A leucine on one of the target's helices sits amid the binding site, flanked by a proline, an isoleucine and a tyrosine. The target is a GAF domain-containing protein from Sphingomonadales.

Target sequence: MGEDAFRVERLRADPAVTAMLERICDITTMGFAAVARVTDTQWIACQVVDRIEFGLEAGDELALKTTICDEIRQSGQAVIIDTVSGNPDWRTHPTPILYGFESYISFPIRLPDGAFFGTLCAIDPQPRPIGTPAVALLFERFAAEIGALLA

Starting minibinder, 68 residues: MKGLSPREKDKVRIKRLLAYFEKNPKGEGLSDEFLEEIDELIRKYAENDEEFRKLYEVFKEFMRRRSQ

This is the structural model for those sequences.
Amino acid sequence: MGEDAFRVERLRADPAVTAMLERICDITTMGFAAVARVTDTQWIACQVVDRIEFGLEAGDELALKTTICDEIRQSGQAVIIDTVSGNPDWRTHPTPILYGFESYISFPIRLPDGAFFGTLCAIDPQPRPIGTPAVALLFERFAAEIGALLA
Amino acid sequence: MKGLSPREKDKVRIKRLLAYFEKNPKGEGLSDEFLEEIDELIRKYAENDEEFRKLYEVFKEFMRRRSQ
Repeated sequence: MGEDAFRVERLRADPAVTAMLERICDITTMGFAAVARVTDTQWIACQVVDRIEFGLEAGDELALKTTICDEIRQSGQAVIIDTVSGNPDWRTHPTPILYGFESYISFPIRLPDGAFFGTLCAIDPQPRPIGTPAVALLFERFAAEIGALLA
Repeated sequence: MKGLSPREKDKVRIKRLLAYFEKNPKGEGLSDEFLEEIDELIRKYAENDEEFRKLYEVFKEFMRRRSQ
């Protein structure tokens, strides 16, 4: 468990991680972005950029089973939602309702050996046109860069 | 949720969720694990907050109806 605390602190302390999160918010116009460590028991914010007063800071936890990130941990698949209310698969899902978001994007972060570490994610209370190849490439690149920091 | 404490933000979130439950009384799309986490969250605050105690009663009624 010290290894997780060390990795969480490593990402919190690295200004490149904050810069990536700021860049995500700038490009997507989404108001919240985070890197989270996601295990089978915990969701822990490693670093956060919060422009919408969501109220999460580095080191804070969310209840794991209320997050879409736990579903990503199990599936290994990214989730991209331009608009929750317009999507039959997501408009009845409780997580967007609980946290108050209409757009969501989250990609797995993997360690260099391929093991799942957590997620690179962003949310916004408004719909956003984020389901594009350019945004997916941005998240894929940043998730890979973050994983490499944890080598 | 500008200017709200963490407790107040969670209260807003829980109220939103419970309003949705009134519109989805069968609980379609809700996992047992999700609901267990909500139960724990509300109970934690209900120890020292009268409004959360009332919200917990609403949540428990949903859980009873869902199981019918």

Nothing here has been assayed: the structures and all effects on binding are a model's predictions. Each mutant is made from and compared with the reference, the best design so far, and its substitutions carry forward only if it ranks higher.

What do R16M and E37W together do to affinity for the target? They sharply lower predicted affinity, leaving no reliable pose. In the starting binder, Arg16 on helix 1 hydrogen-bonds to the backbone of target Leu98, and Glu37 on helix 2 to that of target Leu64 and Lys65. Methionine cannot donate such a bond and tryptophan cannot accept one, so either substitution could be responsible.

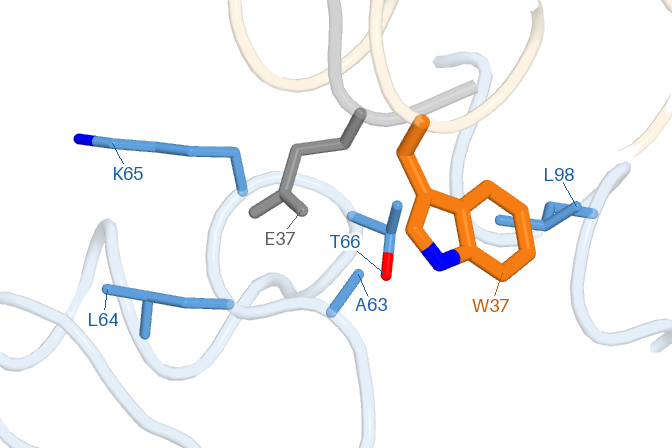
E37W beside target Ala63, Leu64, Lys65 and Thr66, with the old side chain gray, the new one orange and target residues blue. Dashes in these pictures mark polar contacts in a single prediction; the text follows the consensus of the predictions, so the two can differ.

Does the K11L/L30Y mutant lose or gain affinity? It gains predicted affinity and becomes the reference. Binder position 11, on helix 1, has no steady target contact before or after, while Tyr30 in the binder's loop rests on target Pro94 as leucine did. Binder Lys9 gains a hydrogen bond to the backbone of target Gly55, and binder Tyr20 loses one to that of target Thr92. This pair alone cannot show which substitution helps.

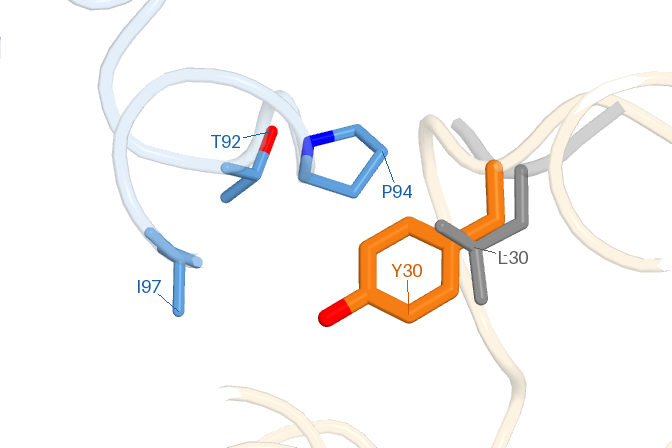
L30Y near target Thr92, Pro94 and Ile97.

If the L17V/F34E mutant were made, would it lose its grip? Yes, its modelled grip loosens greatly, and its placement becomes uncertain. Binder Leu17 on helix 1 and Phe34 on helix 2 both lie against target Leu98, with the ring also meeting target Thr66 and Pro94. Shortening one and charging the other probably spoils this largely hydrophobic patch.

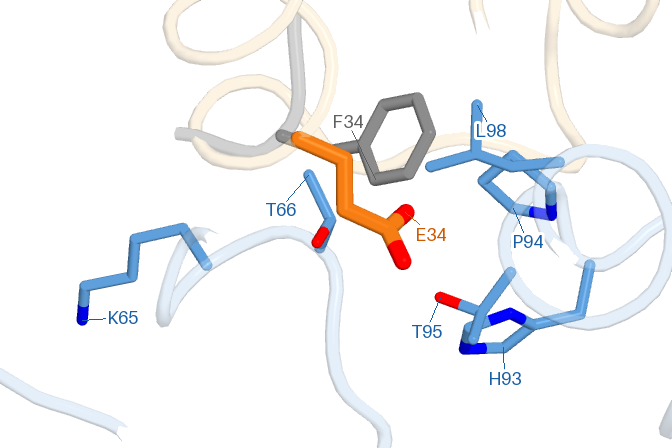
F34E, laid onto the earlier pose, among target Thr66, Pro94 and Leu98.

Would Y30L hurt the binder's grip? No, it is predicted to improve it, and this mutant becomes the reference. The restored leucine still touches target Pro94. Binder Gly3 gains a backbone hydrogen bond to target Glu53, binder Arg16 bonds to the backbone of target Ile97, and binder Lys9 trades its bond to target Gly55 for contact with target Phe54. Only K11L now separates the reference from the start, which suggests that the earlier gain came despite the tyrosine.

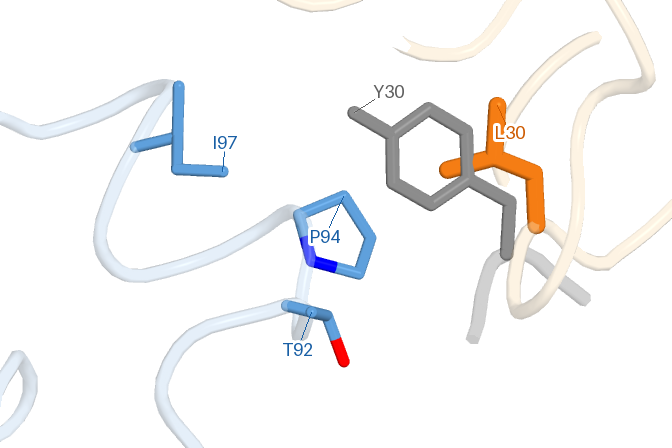
Y30L near target Thr92, Pro94 and Ile97.

What is the binding consequence of Y20N with F34A? Predicted binding is much reduced, and no dependable complex emerges. In the reference, binder Tyr20 leans on target Ile97 and hydrogen-bonds to the backbone of target Thr92. Asparagine is probably too short to do both, and alanine removes the binder's ring from target Pro94 and Leu98.

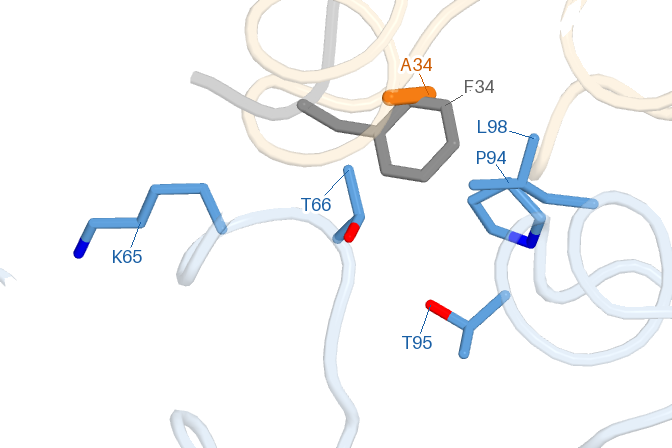
F34A, laid onto the earlier pose, facing target Thr66, Pro94 and Leu98.

What does K2S do to affinity? It lowers computed affinity steeply. Lys2, in the binder's opening loop, lies against target Glu53, which serine only grazes. The hydrogen bonds from binder Gly3 to target Glu53 and from binder Arg16 to target Ile97 also go. A long, positive side chain may tether this loop to the acidic residue.

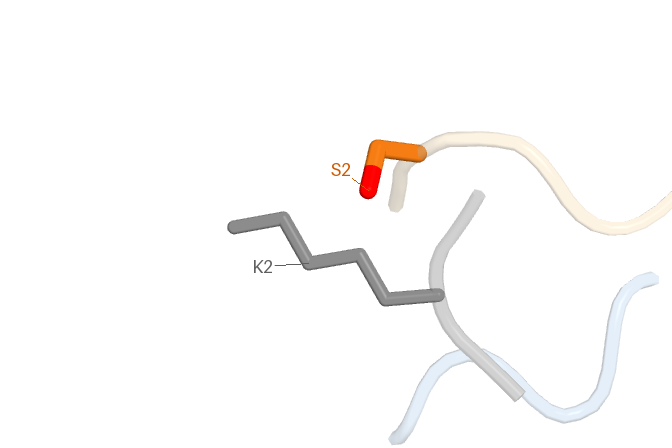
K2S, with the old binder laid onto the new pose and no target residue close enough to draw.

Does K2M gain or lose affinity relative to the reference? It loses a great deal in the prediction. Methionine fails to keep the lysine's contact with target Glu53, and the same hydrogen bonds disappear as with serine. Since methionine is nearly as long as lysine, charge seems to be the missing property.

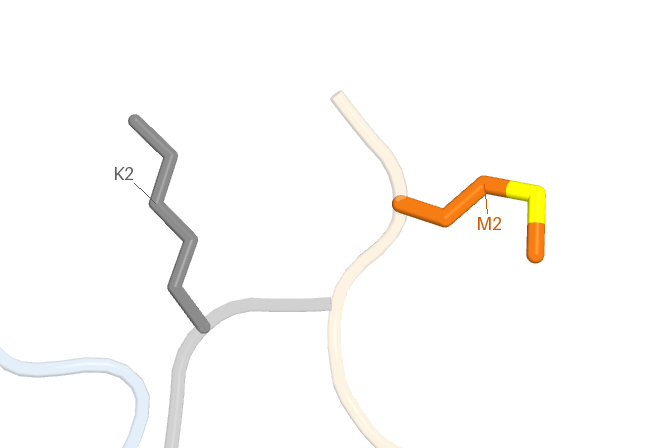
K2M, with the old binder laid onto the new pose and no target residue within drawing range.

Would a binder carrying L30F and E37R lose its hold? Yes, its hold is expected to loosen severely, and it finds no convincing pose. Phenylalanine adds bulk where binder Leu30 meets target Pro94. Arginine puts a positive hydrogen-bond donor where binder Glu37 accepts bonds from the target backbone, next to target Lys65. The reversal looks unfavorable, but the effects are not separated here.

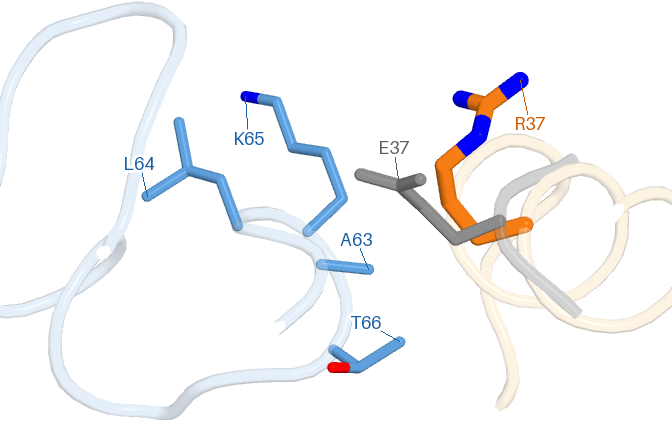
E37R beside target Ala63, Leu64, Lys65 and Thr66.

Would K9Y hurt the grip? Yes, it greatly weakens predicted binding, leaving the pose in doubt. Binder Lys9, on helix 1, lies against Phe54 and Gly55 in a target loop. A rigid ring may not fit where the flexible lysine does.

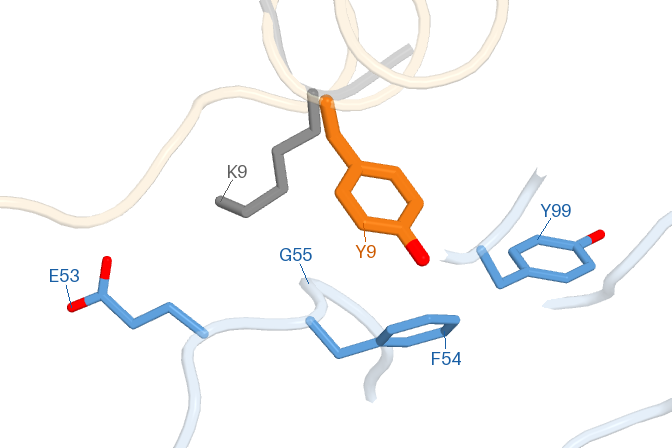
K9Y, laid onto the earlier pose, near target Glu53, Phe54, Gly55 and Tyr99.

What does R16M alone mean for binding? Modelled binding is greatly reduced. Binder Arg16 lies along target Ile97 and hydrogen-bonds to the backbone there and at target Leu98, whereas methionine merely brushes Ile97. Binder Glu37 also loses touch with target Thr66. The arginine's polar tip apparently supplies something that a greasy chain cannot.

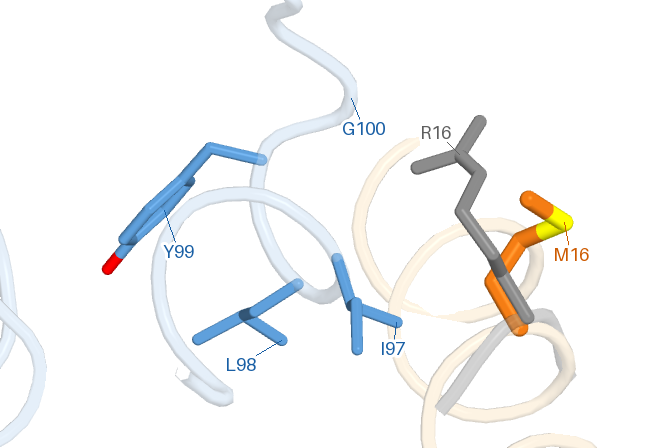
R16M beside target Ile97, Leu98, Tyr99 and Gly100.

What do I14L and E37R do to affinity? They lower predicted affinity drastically. Binder position 14, on helix 1, gives up only a glancing contact with target Leu98. Binder Arg37 still touches target Ala63 and Thr66 but lacks the glutamate's bonds to the backbone of target Leu64 and Lys65, and binder Arg16 loses its bond to target Ile97. E37R seems the likelier cause, though it is not isolated.

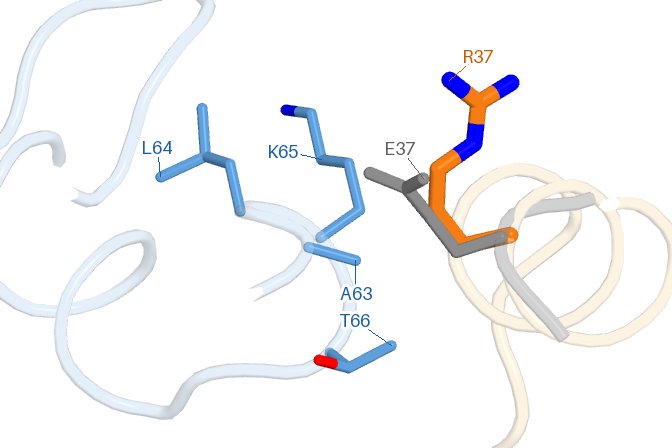
E37R facing target Ala63, Leu64, Lys65 and Thr66.

Does the K9W mutant lose or gain affinity? It loses heavily in the model and cannot be placed with confidence. As with tyrosine, a bulky, uncharged ring seems a poor replacement for the lysine beside target Phe54 and Gly55.

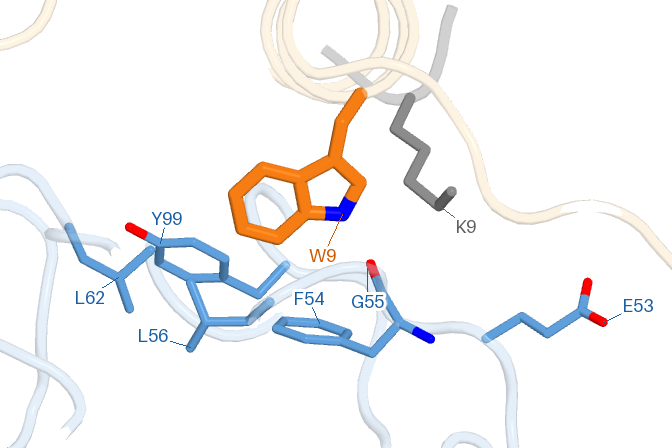
K9W near target Glu53, Phe54, Gly55 and Leu56.

Would the K9R/G29S mutant lose its grip? Yes, its predicted grip loosens, though less than with either ring at position 9. Binder Arg9 keeps target Gly55 but lets go of Phe54. Ser29, in the binder's loop, hydrogen-bonds to target Thr92 where glycine only skimmed target Pro94, while binder Gly3 loses its bond to target Glu53. Retained charge and a new bond are apparently not enough, and either substitution may be at fault.

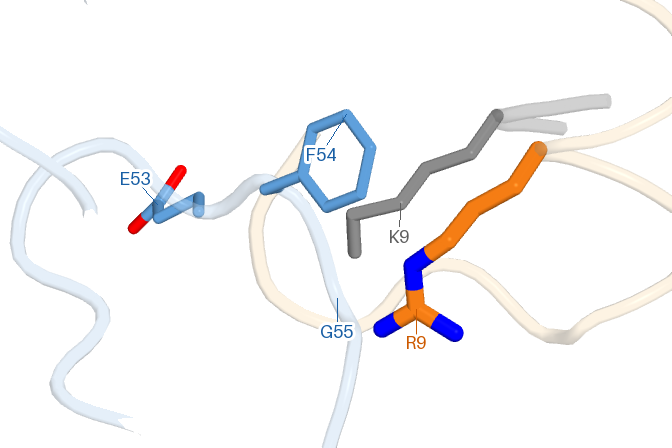
K9R beside target Glu53, Phe54 and Gly55.

Would R13K hurt the binder's hold? Yes, it is expected to weaken binding severely. Binder Arg13, on helix 1, touches target Phe54, Leu98 and Tyr99 and hydrogen-bonds to the Phe54 backbone. Lysine keeps only Leu98 and Tyr99, and binder Arg16 loses its bond to target Ile97. With charge unchanged, arginine's reach and broad guanidinium group probably make the difference.

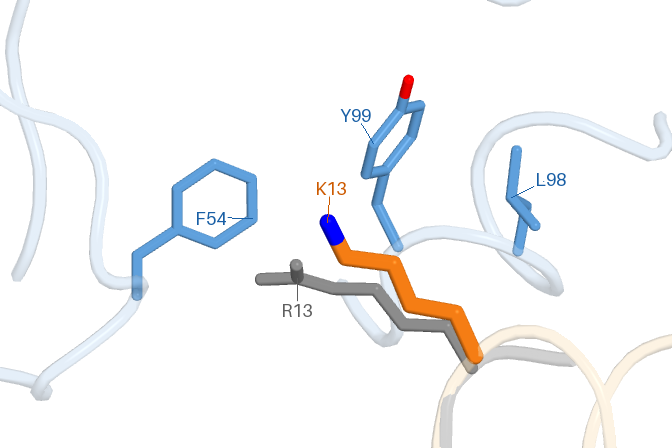
R13K among target Phe54, Leu98 and Tyr99.

What is the binding consequence of E33K with F52M? Computed binding is far weaker, with no trustworthy pose. Binder Glu33, on helix 2, rests against target Lys65, which could repel a lysine. Binder Phe52, on helix 3, has no lasting target contact, so any effect there may come through the binder's fold.

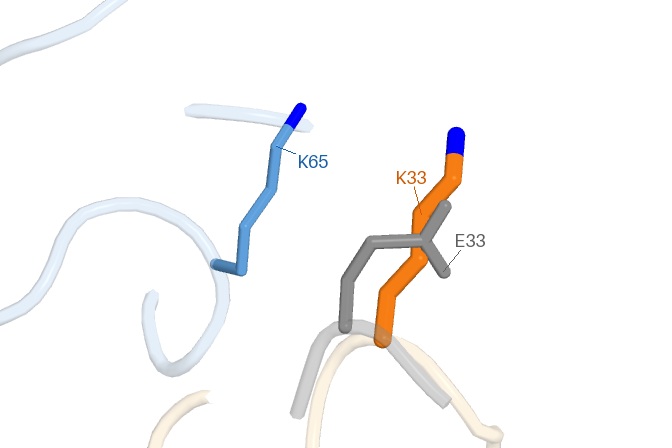
E33K next to target Lys65.

What do Y20Q and F34M do to affinity? They cut predicted affinity sharply, and the complex becomes uncertain. Flexible chains replace the binder rings that meet target Thr92 and Ile97 from position 20, and target Thr66, Pro94 and Leu98 from position 34. One or both places may need a broad, flat surface.

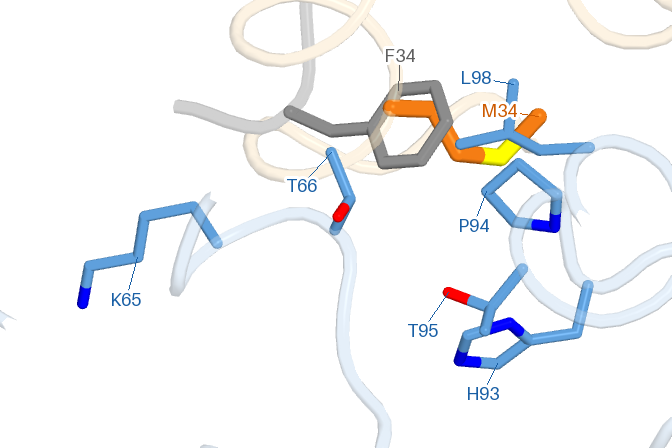
F34M, laid onto the earlier pose, near target Thr66, Pro94 and Leu98.

Does K2N with G3K gain or lose affinity? It loses much of its modelled affinity. Neither new residue holds on to target Glu53, and binder Arg16 loses its bond to target Ile97, although binder Lys9 gains one to the Glu53 backbone. A lysine one place along does not appear to stand in for binder Lys2.

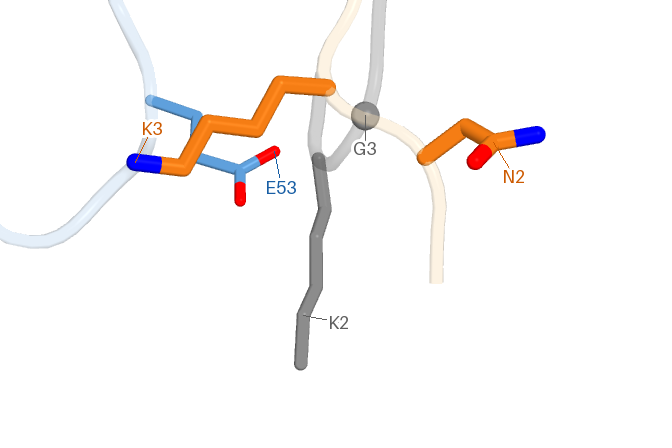
K2N and G3K near target Glu53.

Would the F34L mutant lose its grip? Yes, its computed grip slackens greatly, and no clear pose remains. Leucine is hydrophobic too, so the size and shape of the ring probably matter against target Thr66, Pro94 and Leu98.

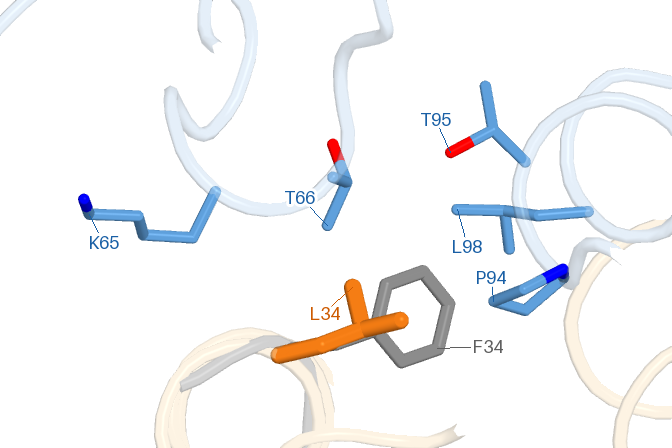
F34L, laid onto the earlier pose, among target Thr66, Pro94 and Leu98.

Would L17A hurt the grip? Yes, predicted binding is much weaker, and the binder's placement is unreliable. Alanine is probably too short to reach target Leu98 as binder Leu17 does, leaving a hydrophobic gap.

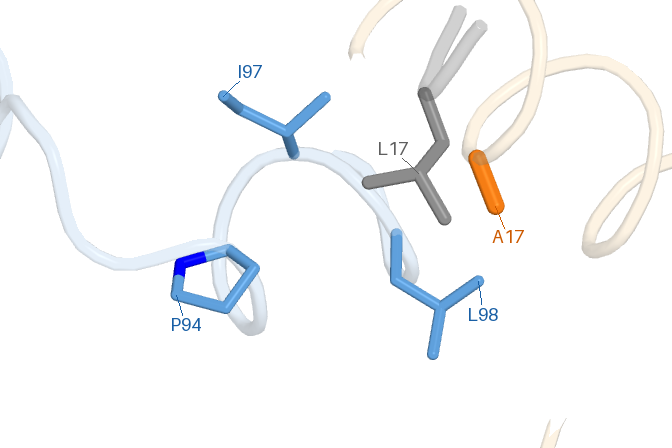
L17A facing target Pro94, Ile97 and Leu98.

The best design overall is the starting binder with K11L alone, and it ranks far above the start in the predictions. Binder Leu11 makes no steady target contact, so direct contacts do not explain the gain.

Final sequence: MKGLSPREKDLVRIKRLLAYFEKNPKGEGLSDEFLEEIDELIRKYAENDEEFRKLYEVFKEFMRRRSQ

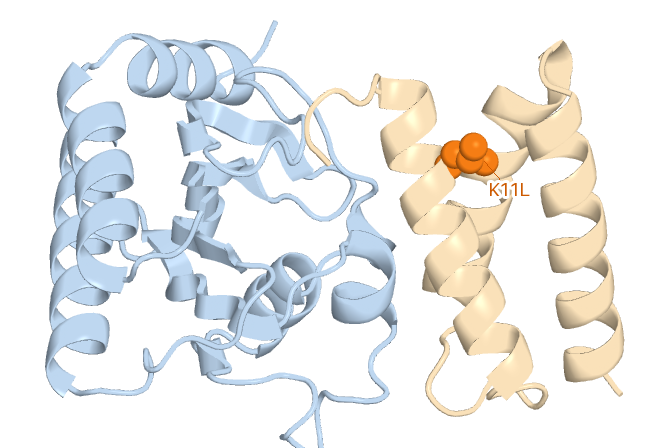
The final complex, with the target pale blue, the binder pale orange and the K11L side chain as orange spheres.

The predictions favor a hydrophobic center over target Pro94 and Leu98, with phenylalanine at binder position 34 and leucine at 17, accompanied by Leu30 and Ile38. Around it they favor binder arginines at 13 and 16 that bond to the target backbone, a lysine at 2 beside target Glu53, and another at 9 against target Phe54 and Gly55. Binder Tyr20, Glu33 and Glu37 also look worth keeping, though each is changed only in pairs, and leucine is preferred to lysine at 11. The predictions argue against smaller side chains in the center, rings at 9, loss of charge at 2 or 16, lysine at 13 and, less certainly, positive charge facing target Lys65.